Designing a minibinder against Helicobacter pylori phosphate acetyltransferase

An arginine projects from a helix of the target, Helicobacter pylori phosphate acetyltransferase, placing a positive charge beside a hydrophobic patch and an exposed strand edge. A 66-residue minibinder covers this site with a helix and a strand of its own. All structures and changes in binding described here are computed, not measured experimentally.

Target sequence: MGLEKKAKKQIKKVVLPESEDERILKAAHRLNAMGAVGLILLGDKEAINSKNLNLNLENVEIIDPSTSHYREEFANSLYELRKSKGLSEQEAEQLVLDKTYFATMLVHSGYAHAMVSGVNHS

Starting binder: QAVRDIRLNDSPAMAARDPAYRDVPRVIVEEARERGERPGYFTVILADGRRFLFDPETGRATELPQ

Computed backbone of the complex, before any changes:
């Protein structure tokens, strides 16, 4: 009987936008197994699965910016934040398709606590 | 337990202790090194707007200006 589980610890949710990178996918697999952090990967779930890396990402949320129900909300939010600097609605709609912008909007809007993005992957 | 005079917006110790901010970049670095690669710097962006540059060689995170 698991009815008395007392989980008081707030687990941080971290966005990893670079799902094409096998190092990121393998890191997500390990972090998921450790259970200390919640993860969001950005990318096409079928493309990730087709890499055939034999990874367990069962508890990792996978969001494709191009089909996500967050798209319109994030485009509108980005437009409102940047319209005074000349960003158009059409430009905002295109920018949120970019994984780095989408991850930033997840964090800004409160759906994630942090994101981690590489500056140089060499 | 030692209590320090730590301001809320001046908390590098909190960033270093939280698994999301410590373990995520560390595990990524370990995966890169297993492949024989030298990973570059990571940017960690928090919900409160703080940004950190994580140095994979030293394991240190340096807060970036807003």
């Amino acid at each position: 009987m698991g009815l008395e589980k007392k989980a008081k610890k707030q687990i941080k949710k971290v966005v990893l936008p670079e799902s094409e990178d096998e190092r990121i996918l393998k890191a997500a697999h390990r972090l998921n197994a450790m259970g200390a952090v919640g993860l969001i990967l950005l990318g096409d779930k079928e493309a990730i699965n087709s890499k055939n890396l034999n990874l367990n990402l069962e508890n990792v949320e996978i969001i494709d910016p191009s089909t996500s129900h967050y798209r319109e909300e994030f485009a509108n939010s980005l437009y409102e934040l940047r319209k005074s600097k000349g960003l158009s609605e059409q430009e905002a709609e295109q920018l949120v398709l970019d994984k780095t912008y989408f991850a930033t909007m997840l964090v800004h809007s409160g759906y994630a606590h942090a994101m981690v993005s590489g500056v140089n992957h060499s | 337990q030692a209590v320090r005079d730590i301001r809320l917006n001046d908390s590098p110790a909190m960033a270093a202790r939280d698994p999301a901010y410590r373990d995520v970049p560390r595990v990524i670095v370990e995966e890169a090194r297993e492949r024989g690669e030298r990973p570059g710097y990571f940017t960690v962006i928090l919900a409160d707007g703080r940004r950190f540059l994580f140095d994979p060689e030293t394991g240190r995170a340096t807060e970036l200006p807003q």

Each variant combines several swaps in the binder and is compared with the baseline, the best design up to that point.

(1) D18V, D23Y, V27A and F42R together are predicted to stabilize the complex. Binder Tyr23 reaches the target's Leu31 and Val37 and hydrogen-bonds to its Ala36 backbone, whereas aspartate lay against Met34. On the binder strand, Arg42 keeps phenylalanine's contact with target Val116 and adds a salt bridge to Glu18. These gains may outweigh the contacts surrendered at binder positions 18, 27 and 41. This variant becomes the baseline.

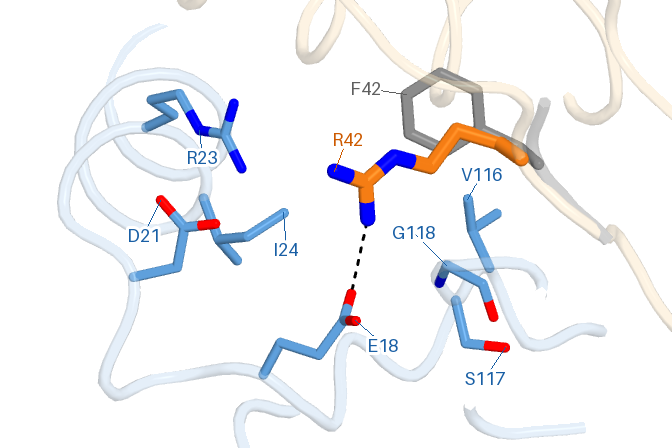
F42R near target Glu18, Arg23 and Val116, with the old side chain gray, the new one orange and target residues blue. These views use one predicted model apiece and draw its polar contacts as dashes; the description keeps to bonds found in a majority of the models.

(2) With A27V, T43V and I45T, predicted affinity increases. Restoring valine to the binder helix recovers contact with target Ala27 and Arg30. Binder Val43, more hydrophobic than threonine, adds contact with target Val119, and both strand positions retain their backbone hydrogen bonds, to target Ser117 and Met115. Improved packing is a plausible cause, and all three swaps are carried forward.

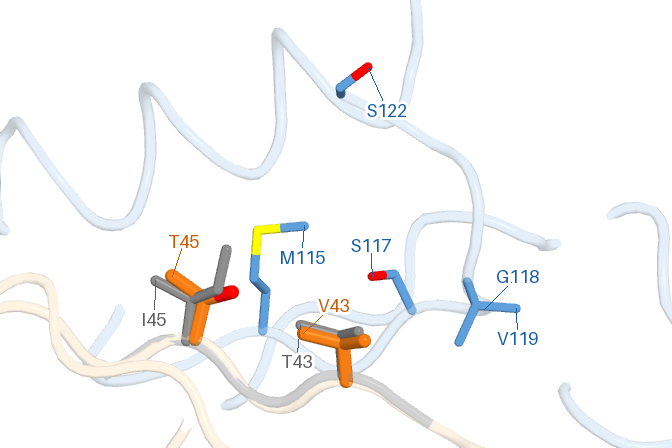
T43V and I45T alongside target Met115, Ser117 and Val119.

(3) R7T, E31V and R35D give a poorer predicted binder. Binder Glu31 lay along target Arg23, Lys26 and Ala27 and paired with Arg30. Valine, short and uncharged, meets Ile24 and Ala27 as the binder repositions. Binder Asp35 exchanges a salt bridge to target Glu22 for one to Arg23, while position 7 stays off the interface. The baseline stands.

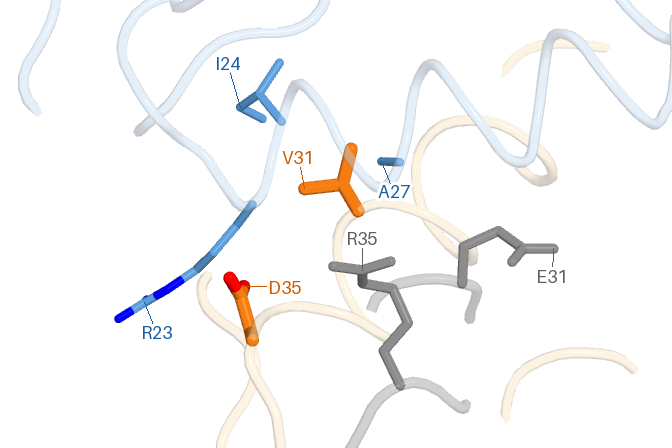
E31V and R35D near target Arg23, Ile24 and Ala27, with the old binder laid onto the new pose.

(4) E34L, R42K and V43I leave predicted affinity essentially unchanged. The binder loses salt bridges from Glu34 to target Arg30 and from Arg42 to target Glu18, suggesting that neither is essential. Its Ile43 makes the same contacts as valine. The swaps are not adopted.

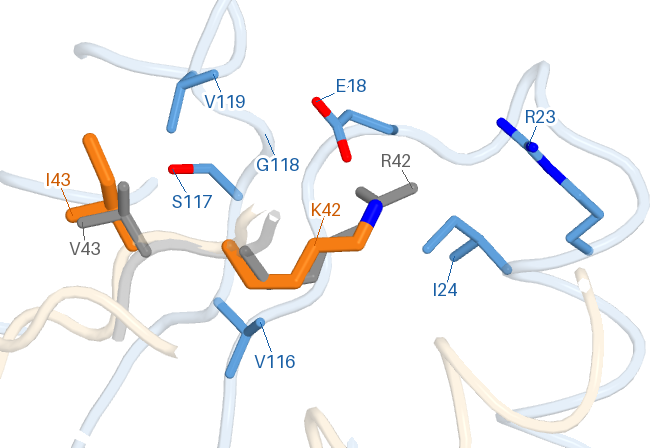
R42K and V43I beside target Glu18, Val116 and Val119.

(5) V3L, D10P and E31V are predicted to destabilize the complex severely. Binder Val31 again forfeits the salt bridge to target Arg30, and the binder moves so that its Tyr23 and Val24 leave target Leu31. The recurrence implicates E31V, although the two loop swaps, neither touching the target, could affect the binder's fold.

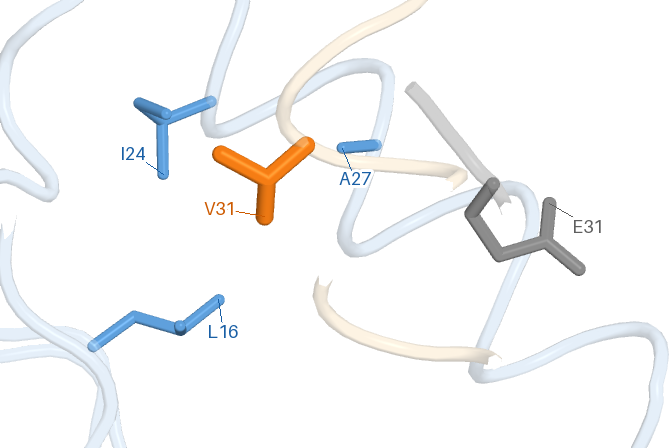
E31V near target Leu16, Ile24 and Ala27, with the old binder superposed on the new pose.

(6) The variant with Y21I, V27A and R42L ranks about level with the baseline, which is retained. Binder Leu42 loses the pairing with target Glu18 but still covers Val116, so a nonpolar contact may suffice there. In a shifted arrangement, binder Ala27 still reaches target Ala27 and Leu31, and position 21 remains out of contact.

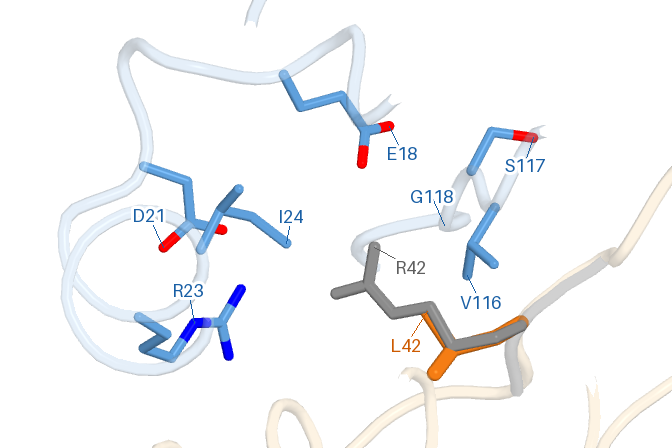
R42L among target Glu18, Arg23 and Val116.

(7) Combining D10L, P12A, P25A and A32G is computed to be highly unfavorable. Binder Ala25 only grazes target Val116, where proline sat closely, but the other positions had little or no contact to lose. The contacts hardly explain so large a drop. Removing two prolines and putting glycine into a helix may loosen the binder.

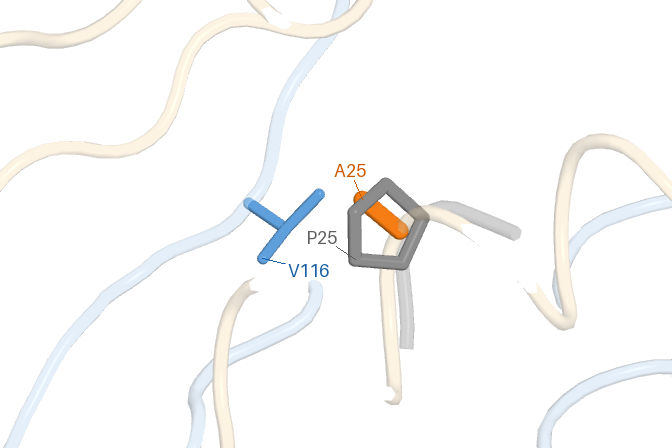
P25A opposite target Val116.

(8) A16V, E31D and A32P make a much poorer predicted binder. Aspartate preserves the charge at binder position 31 but is one methylene shorter, and only brushes target Lys26 and Arg30. Proline next door probably distorts the helix, and the salt bridges from binder Glu34 and Arg35 also disappear. Binder position 16 makes no contact either way.

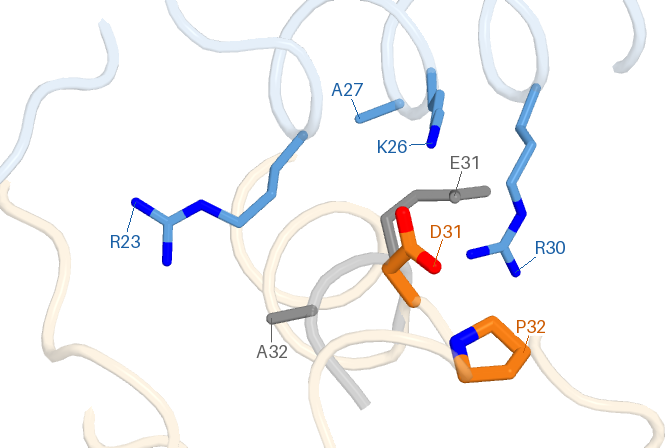
E31D and A32P facing target Arg23, Lys26, Ala27 and Arg30.

(9) Predicted affinity decreases sharply with E31M, E34V and R42Y. All three positions lose salt bridges, and binder Met31 settles against target Ile24 and Val116 as the binder is displaced. Since variant 4 tolerates losing the bridges at 34 and 42, position 31 is the likeliest cause. A nonpolar side chain there may draw the helix out of place.

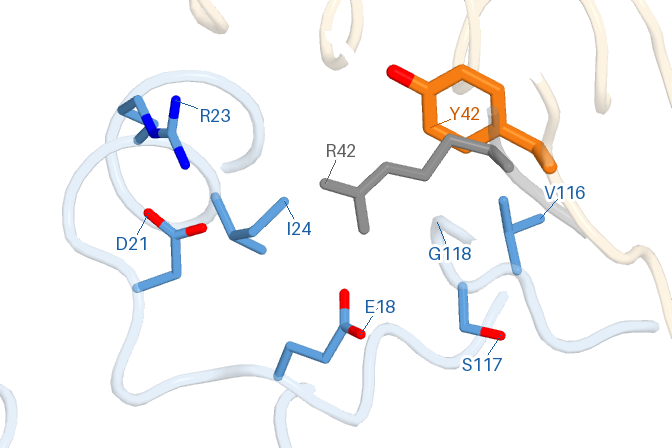
R42Y next to target Glu18, Val116 and Gly118.

(10) The combination of A16E, Y21L and A47G ranks better. Binder Leu21 rests against target Ala114, which tyrosine no longer reached in the baseline, and binder Val18 gains contact with target His113. The binder's Gly47 preserves a backbone hydrogen bond to that histidine, while its Glu16 makes no lasting contact. Leucine's fit may explain the gain, though it is not tested alone. This is the new baseline.

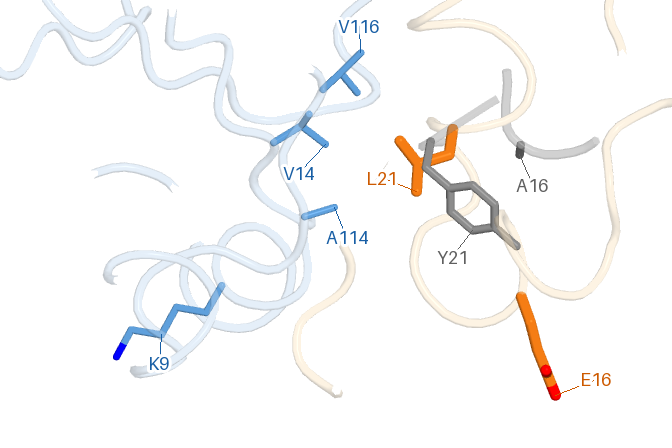
Y21L and A16E, with target Lys9, Val14, Ala114 and Val116.

(11) R17L, Y23D and A32P rank far worse. The binder can no longer be placed reliably, so its new contacts are unknown. Its Tyr23 had covered target Leu31 and Met34, a greasy surface ill suited to a carboxylate. Yet the starting design docks with Asp23, so the helix-breaking proline or the loop swap may contribute.

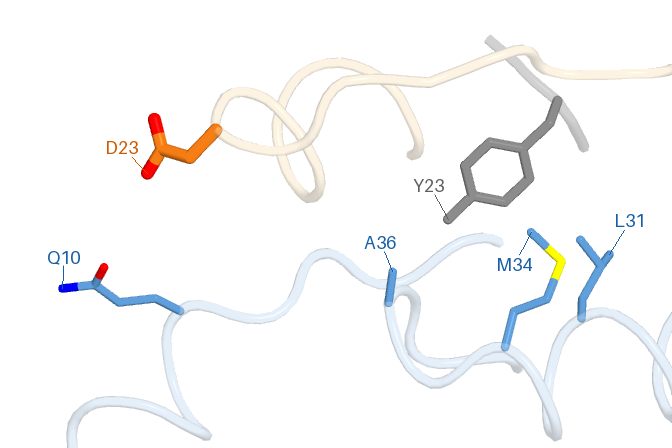
Y23D near target Leu31, Met34 and Ala36, with the variant laid onto the earlier design's pose.

(12) R17E, Y23F and E37W are predicted to destabilize the complex substantially. Binder Phe23 preserves the contacts with target Leu31 and Met34, and binder Glu17 gains a hydrogen bond to target His113. However, binder Trp37 merely leans on target Arg23, where glutamate formed a salt bridge, and binder Glu31 loses touch with that arginine. Disruption around it seems the likelier cause.

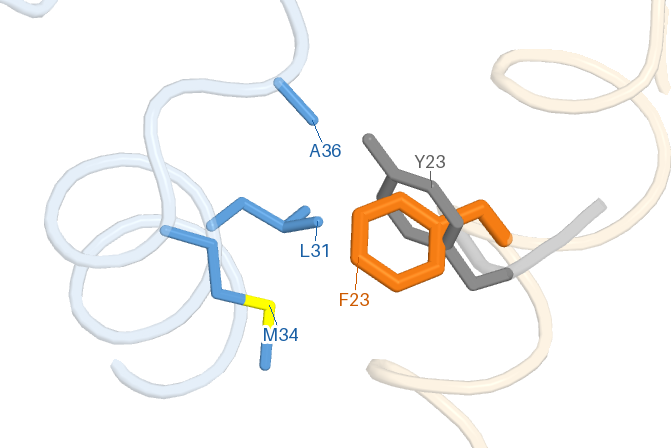
Y23F against target Leu31, Met34 and Ala36.

(13) R17L, V18N and R35D are computed to be unfavorable. The reversed charge at binder position 35 pairs with target Lys26 instead of Glu22. Meanwhile binder Leu17 is out of contact, and target His113 loses both its contact with binder position 18 and its hydrogen bond to binder Gly47. The new ion pair apparently cannot compensate.

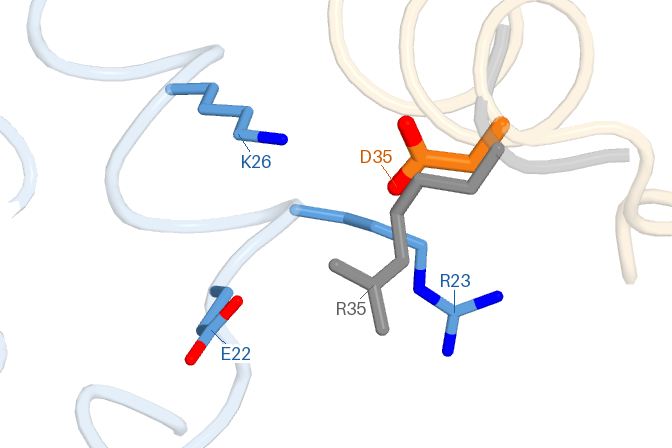
R35D among target Glu22, Arg23 and Lys26.

(14) With P19A, I28F and E37D, predicted affinity decreases steeply. Binder Phe28 touches target Leu16 and Ala27 as well as Ile24, and binder Ala19 meets target Lys12, but more contact need not mean a better fit. The ring may crowd the helix, and the shorter binder Asp37 no longer reaches target Arg23.

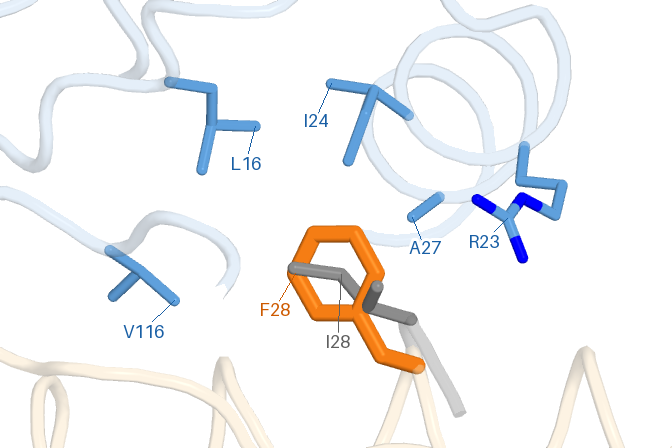
I28F beside target Leu16, Ile24 and Ala27.

(15) E30Q, E31Q and L46V yield a poorer predicted binder. The glutamines keep glutamate's shape without its charge. Binder Gln31 still lies along target Arg23, Lys26 and Ala27, but both salt bridges to Arg30 vanish. Because binder position 46 stays peripheral, the result suggests that charge itself matters here.

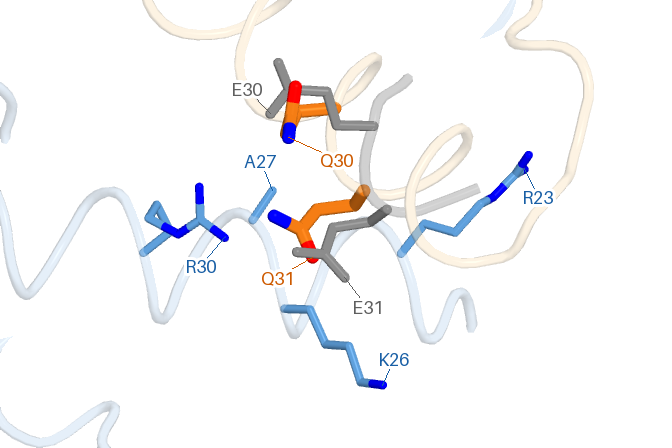
E30Q and E31Q facing target Arg23, Lys26, Ala27 and Arg30.

(16) Y23D, I28V and E30I rank much worse, and no dependable binding arrangement emerges. The swaps remove the ring that covered target Leu31 and Met34, shorten the side chain facing its Ile24, and eliminate a partner for its Arg30. Their separate effects cannot be resolved.

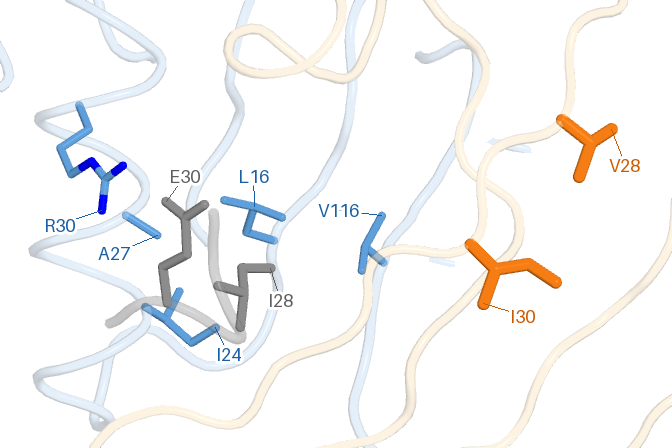
I28V and E30I near target Ile24, Ala27 and Arg30, with the variant superposed on the earlier design's pose.

Variant 10 is the best design overall. It ranks far above the start, has a confidently modelled interface, and carries A16E, D18V, Y21L, D23Y, F42R, T43V, I45T and A47G.

Final binder: QAVRDIRLNDSPAMAERVPALRYVPRVIVEEARERGERPGYRVVTLGDGRRFLFDPETGRATELPQ

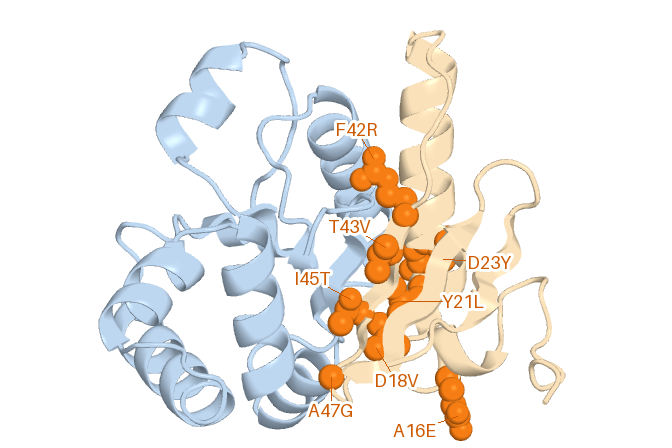
The final complex, with the target pale blue, the binder pale orange and side chains differing from the start as orange spheres.

Although no swap is tested alone, the predictions favor a binder with a hydrophobic center and an acidic flank. Glutamate at binder position 31 has the strongest support: it has the length and charge to pair with target Arg30, and every variant replacing it ranks worse. Binder Glu30 shares that arginine, while Glu37 and Arg35 complement target Arg23 and Glu22, respectively.

In the center, the predictions favor tyrosine at binder position 23 over target Leu31 and Met34, leucine at 21 against target Ala114, and modest aliphatic side chains at 24, 27 and 28. The binder strand should keep backbone hydrogen bonds from positions 43, 45 and 47 to target Ser117, Met115 and His113, with valine or isoleucine at 43. Position 42 accepts arginine, lysine or leucine over target Val116. The changes to avoid, on this computed evidence, are neutralizing or shortening the glutamates at 31 and 37, placing aspartate at 23 or 35, and putting proline or glycine at 32 within the binding helix.